# An antibody Fv against a Nitrospirales nucleotidyltransferase domain protein

The starting design is an antibody Fv set against a helix and a nearby strand of its target, a nucleotidyltransferase domain-containing protein from Nitrospirales. All structures and outcomes here are computed, not measured, and real binding may differ.

Target: MSTVAEDVIAKVTDAIVKTSHPLKIILFGSAARGEAGASSDLDFLIISDCSFNASRSRRRELGNIHRSLSDIKIPIDVLLYSKQEFDEWKDSINHVIARANREGKVVYERS

Starting design: VH: EVQLQQSGPELEKPGASVKISCKASGYTSILYVDNWVKQSNGKSLEWIGNIKPDTGKTSYNQKFKGRATLTVDKSSSTAYMQLKSLTSEDSAVYYCARGFFIFGRLLYWGQGTTLTVSS VL: DIQMTQSPASLSASVGETVTITCRASKNIDKNLAWYQQKQGKSPQLLVYNANRLREGVPSRFSGSGSGTQFSLKINSLQPEDFGSYYCQHTLNLPYTFGGGTKLEIK

Here is the predicted structure of the unmutated complex.
């Protein structure tokens, strides 16, 4: 993985924490394995401490996150789930949450 | 760009303690970890330990555990390494080096601090 | 702890020559290996990470190779600024350990 990609991972993580105040952020995919090239996507799973509803929209929160990342040139994939959703699927065989939980690197966790 | 500026040379006697500083400037991140590396006789490199600037969490090489203490002052962006019970074998150049805690490579290096321990 | 054995300890070469430095790990570290260059009187600087990836700004005459336990750093067409010391480091787990270094001197 290039040092440029490392700087991007740091900037993305910092922006997500400031924007969403999440419970946990997991980097997964090729970047978590150290295999990301210049054209590789960076994949982040974000775990929120609150459920999503009419007053706290998943789509609106993702929009805010993407706006905070507007200066980033590398493609960034962000998946946003509640803690309840994460706990429901984290031990599944084929769910993206379970893959991220098994294969990812935790880059942020609220203490 | 991150820059690391270390404190100046130290001259100490056996049995004393020393505290070396490493001030970071430039971009900061919750992903950074500050490592300390000893260079003996201008050649041998040894990893002493690291500390996360945002949390203060430390990890130590067993060879230095109990004698080295790593701390941070987040308000001044400064990391410190204290080394106690000095012997002549502690005479070396000490580097701080910053990288991401999820990768082990040392991306940014301070200029080094020379410690001389002599009776 | 993982031991890193680096060879040769010193090497003399002329500008324009090609040299190879090797590093062996005491256990399988996959591609978790970094190379550093240290010029006389300066701090080490990262050259290569993940065994074969060049840090941004490092000239393409440098190349890293290997995986598992055997690794090499190759410097093609040596330039005056390439002389100095080189270190490998495993990045697999704590504690990190370094090879003994290779001093590359002008012939």
């Amino acid at each position: 993985m290039s040092t440029v990609a490392e700087d991007v991972i740091a900037k993305v993580t910092d922006a997500i924490v400031k924007t969403s105040h999440p419970l946990k952020i997991i980097l997964f995919g090729s970047a978590a394995r150290g295999e990301a090239g210049a054209s590789s996507d960076l994949d982040f799973l974000i775990i929120s401490d609150c459920s999503f509803n009419a007053s706290r929209s998943r789509r609106r929160e993702l929009g805010n996150i993407h706006r905070s990342l507007s200066d980033i040139k590398i493609p960034i994939d962000v998946l946003l789930y509640s803690k309840q959703e994460f706990d429901e699927w984290k031990d599944s065989i084929n769910h993206v949450i379970a893959r991220a939980n098994r294969e990812g690197k935790v880059v942020y966790e609220r203490s | 760009e991150v820059q690391l500026q270390q404190s100046g040379p130290e001259l100490e006697k056996p049995g004393a303690s020393v505290k070396i500083s490493c001030k970071a400037s430039g971009y900061t991140s919750i992903l950074y970890v500050d490592n300390w590396v000893k260079q003996s006789n201008g050649k041998s490199l040894e990893w002493i330990g690291n500390i996360k600037p945002d949390t203060g969490k430390t990890s130590y090489n067993q060879k230095f555990k109990g004698r080295a203490t790593l701390t941070v002052d987040k308000s001044s962006s400064t990391a410190y390494m204290q080394l106690k019970s000095l012997t002549s074998e502690d005479s070396a150049v000490y580097y701080c080096a910053r990288g991401f805690f999820i990768f082990g490579r040392l991306l940014y290096w301070g200029q080094g601090t020379t410690l001389t321990v002599s009776s | 702890d993982i031991q890193m054995t680096q060879s040769p300890a010193s090497l003399s070469a002329s500008v324009g020559e090609t040299v190879t430095i090797t590093c062996r790990a005491s256990k399988n570290i996959d591609k978790n290996l970094a190379w550093y260059q240290q010029k006389q009187g300066k701090s080490p600087q990262l050259l290569v990470y993940n065994a074969n990836r060049l840090r941004e700004g490092v000239p393409s005459r440098f190349s890293g190779s290997g995986s598992g336990t055997q690794f090499s750093l190759k410097i093609n067409s040596l330039q005056p600024e390439d002389f100095g010391s080189y270190y490998c480091q495993h990045t697999l787990n704590l504690p990190y350990t370094f090879g003994g270094g290779t001093k590359l001197e002008i012939k």

H: and L: mark the binder's heavy and light chains, each numbered sequentially; target residues have no prefix.

In CDR-H1, H:Y27, H:S29 and the H:I30 backbone hydrogen-bond to D14, while H:L31 nestles among I9, A10, T13 and V107. CDR-H3 lays hydrophobic side chains on helix and strand, and H:R105 pairs with E6. The light chain meets M1, S2 and G34. Each mutant is built on the baseline, the best design so far.

## Mutant 1

Q: L:N50 hydrogen-bonds to the G34 backbone, and L:E56 grazes T3 and V4. Would the L:N50E, L:E56I mutant bind less well than the baseline?

A: Yes, it is predicted to bind less well and is dropped. No reliable pose emerges, so repulsion between L:E50 and E35 is only a guess.

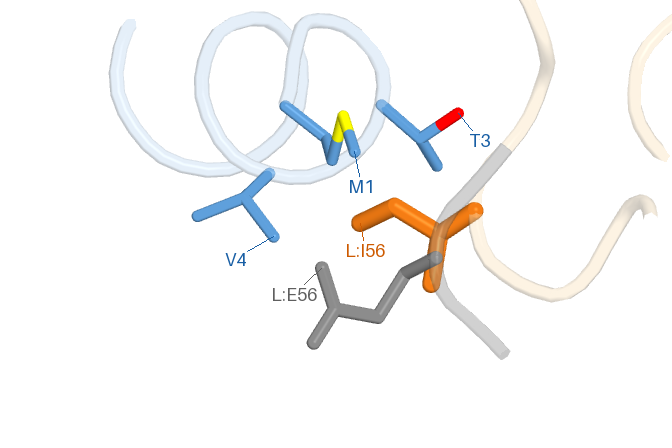
L:E56I near M1, T3 and V4, with the old side chain gray, the new one orange and target residues blue. Here and below, any dashes link polar atoms that lie close in one sampled model; the text goes by what most predictions agree on, which may be fewer bonds.

## Mutant 2

Q: In CDR-H3, H:L107 rests on T3 and H:Y108 brushes D7. Do H:L107F and H:Y108F sacrifice binding strength?

A: No, predicted strength is preserved, and the baseline stays. H:F107 skims T3 and E6, while H:F108 has no lasting partner. New packing elsewhere, on I9 and G34, may compensate.

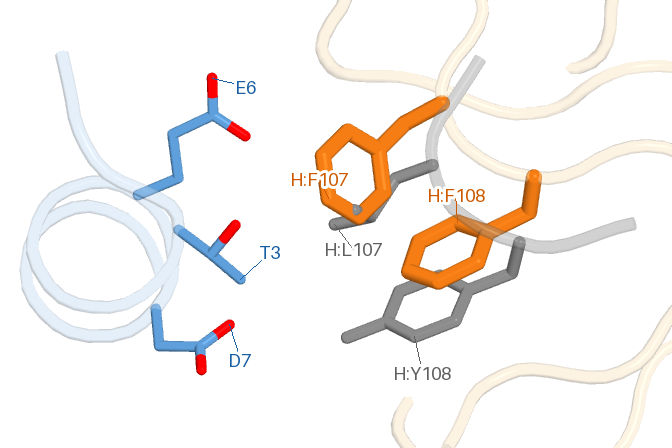
H:L107F and H:Y108F beside T3, E6 and D7.

## Mutant 3

Q: H:L107 touches T3, and framework residue L:Y49 lies against M1 and S2, hydrogen-bonding to their backbones. Are H:L107H and L:Y49Q bad news for binding?

A: No, the prediction is neutral, and neither is kept. Histidine still meets T3, and glutamine holds only M1, suggesting that S2 is dispensable.

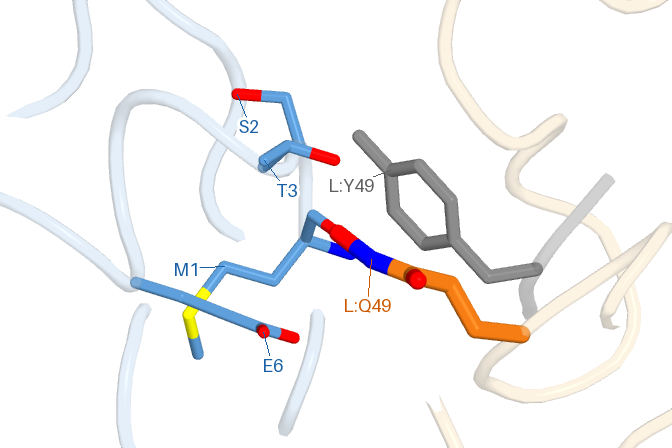
L:Y49Q beside M1, S2, T3 and E6.

## Mutant 4

Q: L:Y49 holds M1 and S2, while L:R53 in CDR-L2 grazes M1 and E35. Could L:Y49V with L:R53K give a tighter hold?

A: Yes, the modelled hold is tighter, and this becomes the baseline. Both new side chains merely brush M1, so the contacts do not explain the gain.

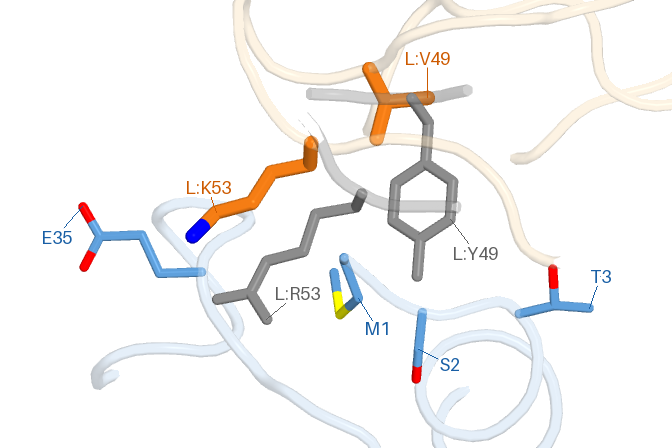
L:Y49V and L:R53K near M1, S2, T3 and E35.

## Mutant 5

Q: H:S29 hydrogen-bonds to D14, and L:N50 now skims R33, G34 and E35. Is the H:S29G, L:N50S mutant going to bind worse?

A: Yes, far worse in the prediction, and it is discarded. Its placement is uncertain. Glycine removes the hydroxyl facing D14 and may loosen the loop, but either replacement could be responsible.

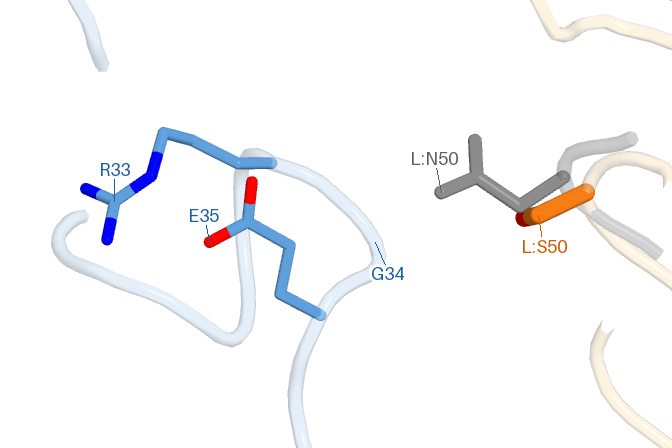
L:N50S near R33, G34 and E35.

## Mutant 6

Q: H:R105 forms a salt bridge with E6, and L:K53 brushes M1. Would the H:R105V, L:K53E mutant bind less well?

A: Yes, predicted binding is far weaker, so the baseline stands. No dependable pose is found. Valine cannot pair with E6, and glutamate adds negative charge near E35; either might hurt.

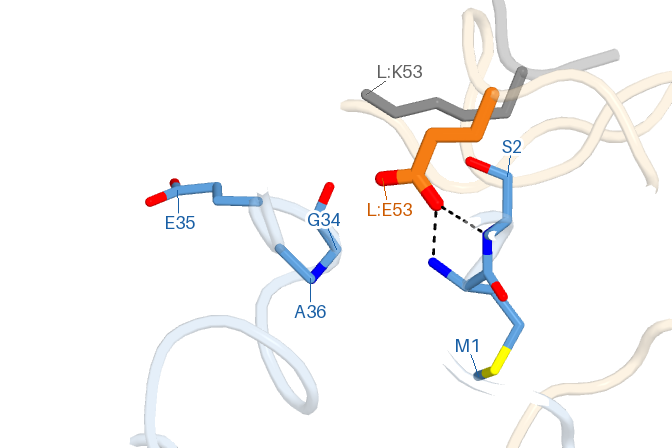
L:K53E near M1, S2, G34, E35 and A36.

## Mutant 7

Q: L:K53 has only a glancing contact with M1. Does L:K53N sacrifice binding strength?

A: No, computed strength is preserved, and lysine stays. Asparagine only grazes M1 and G34, so this peripheral position apparently needs no positive charge.

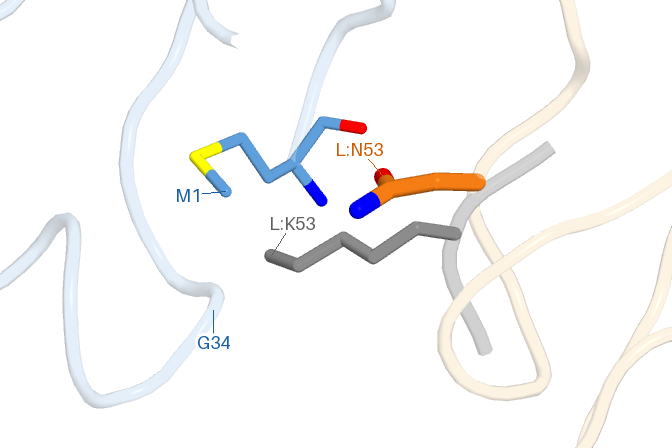
L:K53N beside M1 and G34.

## Mutant 8

Q: H:F100 in CDR-H3 presses against the helix at E6 and A10. Is H:F100L bad news for binding?

A: No, good news: predicted binding rises sharply, giving a new baseline. Leucine contacts E6 and I9, and H:L107 now reaches E6. The smaller, branched side chain probably lets the loop settle better against the helix.

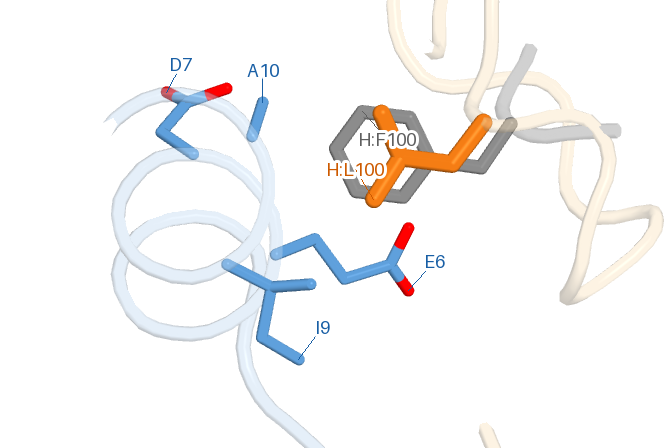
H:F100L beside E6, D7, I9 and A10.

## Mutant 9

Q: H:F101 rests on V107, while L:N50 touches G34 and hydrogen-bonds to its backbone. Could H:F101W with L:N50R give a tighter hold?

A: Yes, a tighter hold is predicted, and both join the baseline. Tryptophan stays on V107. Arginine bonds to the R33 backbone, lies along G34 and E35, and forms a salt bridge with E35. H:F103 and H:R105 also reach G34, though H:I30 leaves V17. Fuller engagement of the G34 loop may help, but neither replacement is tested alone.

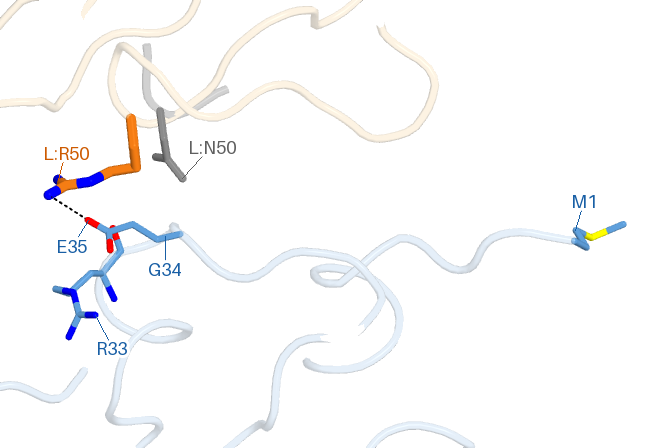
L:N50R near M1, R33, G34 and E35.

## Mutant 10

Q: H:L107 leans on E6, and L:R50 engages R33, G34 and E35. Is the H:L107R, L:R50L mutant going to bind worse?

A: Yes, it is expected to bind far worse and is dropped. H:R107 bonds to the T3 backbone and pairs with D7, but L:L50 only touches G34. H:Y32 loses its bond to D7, H:L100 leaves I9, and H:F103 leaves G34. Leucine's lack of polar groups and a disturbed CDR-H3 could both contribute.

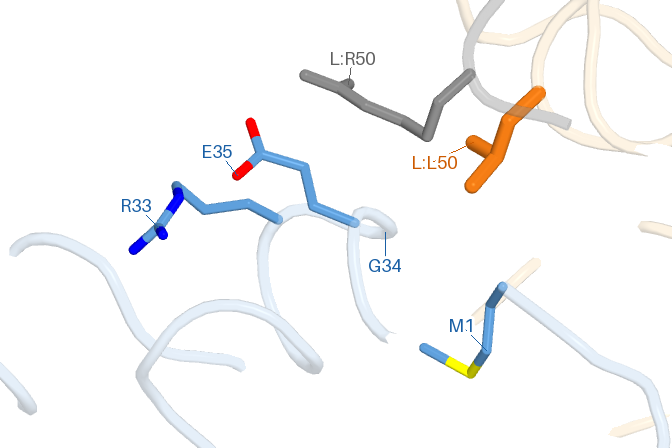
L:R50L near M1, R33, G34 and E35.

## Mutant 11

Q: With H:L107 still on E6 and L:R50 paired with E35, would the H:L107Y, L:R50N mutant bind less well?

A: Yes, less well as modelled, so neither is kept. Tyrosine retains E6, and asparagine bonds to the R33 and G34 backbones. The E35 salt bridge goes, as does one between L:R55 and E6, and H:R105 leaves G34. The bulkier ring may displace its neighbours.

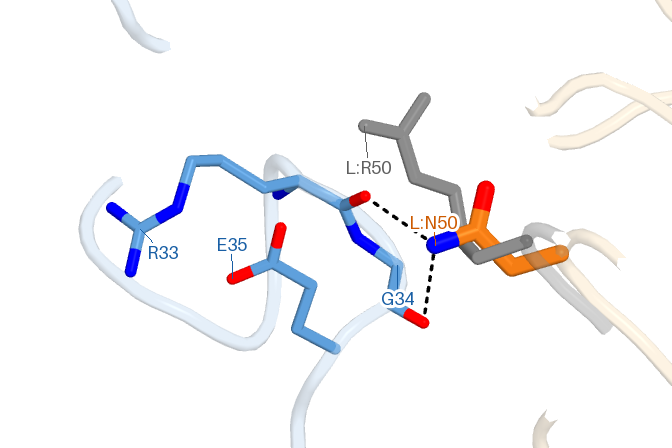
L:R50N beside R33, G34 and E35.

## Mutant 12

Q: H:Y108 hydrogen-bonds to D7. Does H:Y108R sacrifice binding strength?

A: No, predicted strength is preserved, and the baseline is unchanged. Arginine forms a salt bridge with D7 while L:R55 loses its own with E6, perhaps an even trade.

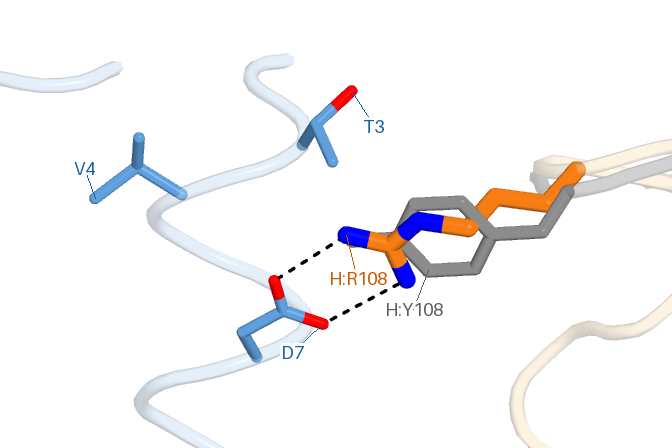
H:Y108R beside T3, V4 and D7.

## Mutant 13

Q: H:Y108 bonds to D7, and L:R50 spans R33 to E35. Is H:Y108R with L:R50N bad news for binding?

A: No, the computed news is neutral, and the baseline stays. H:R108 pairs with D7, while asparagine hydrogen-bonds to E35 and the R33 backbone. Comparison with mutant 12 suggests that neutral hydrogen bonds can stand in for the E35 salt bridge.

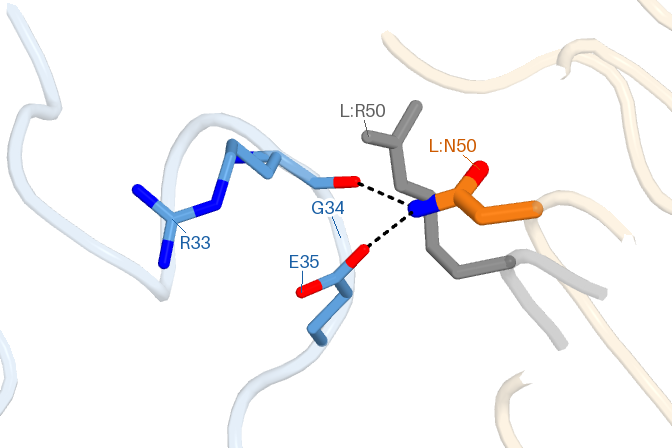
L:R50N with R33, G34 and E35.

## Mutant 14

Q: H:S29 bonds to D14, and H:F103 sits among E6, I9, G34 and K105. Could H:S29Y with H:F103Y give a tighter hold?

A: No, the predicted hold stays similar, and neither is adopted. H:Y29 covers A10, K11 and D14, while H:Y27 shifts its hydrogen bond from D14 to K18. H:Y103 leaves I9 but bonds to the A31 backbone. Gains and losses plausibly cancel.

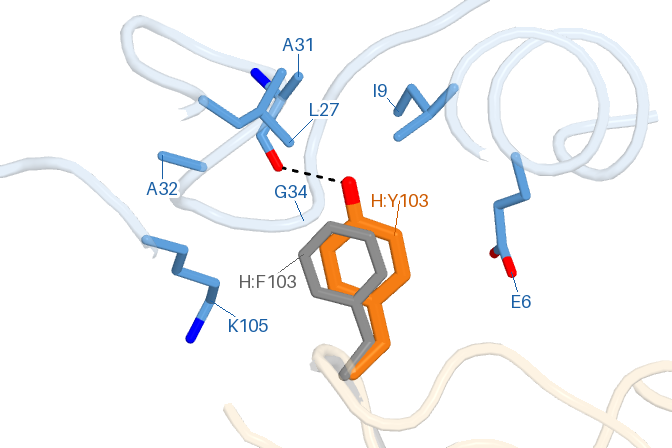
H:F103Y among E6, I9, A31, G34 and K105.

## Mutant 15

Q: H:L31 contacts I9, A10, T13 and V107, and L:R55 pairs with E6. Is the H:L31V, L:R55K mutant going to bind worse?

A: Yes, far worse by prediction, and it is discarded. Valine falls short of I9, lysine touches T3 instead of E6, and CDR-H3 loses G34. Mutant 12 tolerates losing the L:R55 salt bridge, which casts suspicion on valine without isolating it.

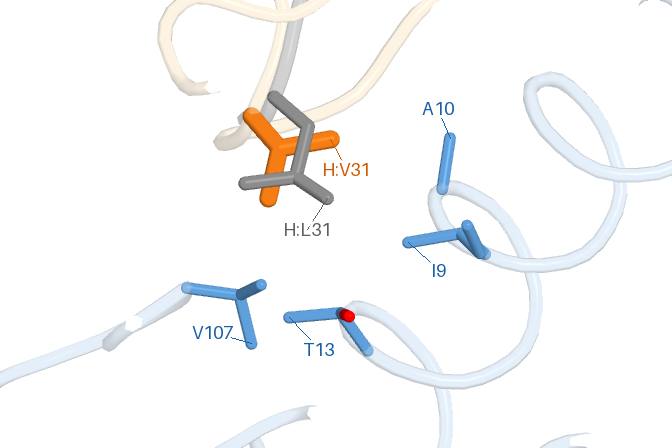
H:L31V among I9, A10, T13 and V107.

## Mutant 16

Q: H:S29 bonds to D14, and L:R50 pairs with E35. Would the H:S29W, L:R50N mutant bind less well?

A: Yes, modelled binding weakens, so the baseline stands. Tryptophan covers A10, K11 and D14, while H:Y27 loses K11 and D14. Asparagine keeps R33 and G34 but misses E35. The losses around D14 may go less compensated than in mutant 14.

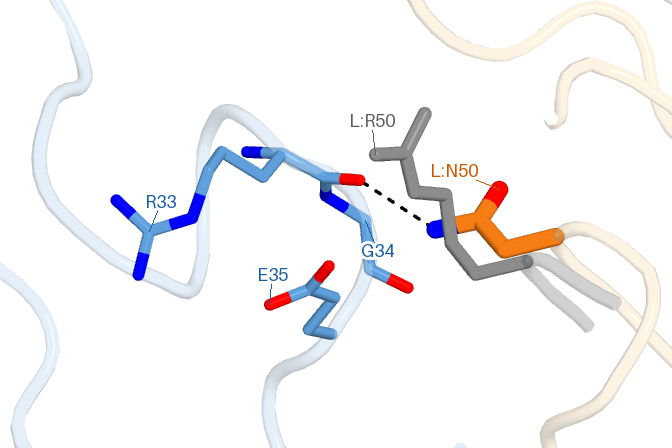
L:R50N near R33, G34 and E35.

## Mutant 17

Q: H:Y27 rests on K11 and bonds to D14, while H:L100 contacts E6 and I9. Do H:Y27L and H:L100F sacrifice binding strength?

A: Yes, a great deal of predicted strength is lost, and neither is kept. H:L27 touches D7 and K11 but has no hydroxyl for D14. H:F100 meets E6, I9 and A10, while H:L31 loses A10, H:Y32 loses D7 and H:I102 leaves V107. Undoing mutant 8 probably accounts for part of the fall.

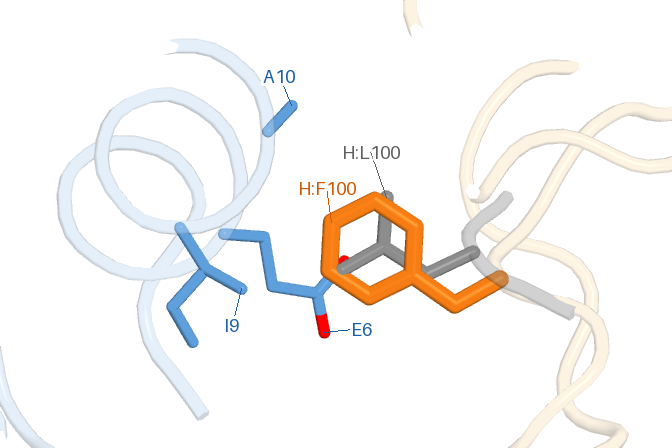
H:L100F beside E6, I9 and A10.

## What this target wants

The best design is mutant 9, carrying H:F100L, H:F101W, L:Y49V, L:N50R and L:R53K. It has a confidently modelled interface and is predicted to bind far better than the start.

Final design: VH: EVQLQQSGPELEKPGASVKISCKASGYTSILYVDNWVKQSNGKSLEWIGNIKPDTGKTSYNQKFKGRATLTVDKSSSTAYMQLKSLTSEDSAVYYCARGLWIFGRLLYWGQGTTLTVSS VL: DIQMTQSPASLSASVGETVTITCRASKNIDKNLAWYQQKQGKSPQLLVVRANKLREGVPSRFSGSGSGTQFSLKINSLQPEDFGSYYCQHTLNLPYTFGGGTKLEIK

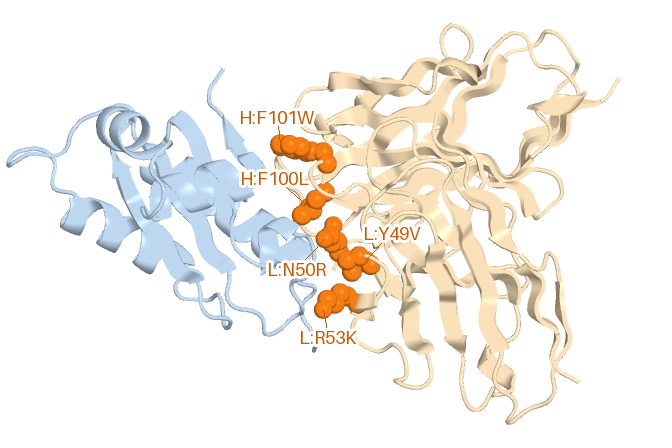
The whole complex, with the target pale blue, the binder pale orange and side chains that differ from the start as orange spheres.

The predictions favor a well-fitted hydrophobic centre: H:L31 between helix and strand, H:W101 and H:I102 on V107, and an aromatic ring at H:103. The clearest single preference is leucine over phenylalanine at H:100, against E6 and I9.

Around that centre, they favor polar partners for the target's acidic residues: H:Y27 and H:S29 for D14, H:R105 for E6, and H:Y32 plus tyrosine or arginine at H:108 for D7. At L:50, arginine suits the R33 backbone and E35, and asparagine can serve when it reaches both. Hydrogen bonds to M1 and S2 appear unnecessary.

The predictions discourage trimming H:Y27, H:S29, H:L31 or H:R105, and placing glutamate, serine or leucine at L:50, although each warning comes from paired replacements. Larger side chains at H:29 or H:107 bring no predicted gain in the combinations tried.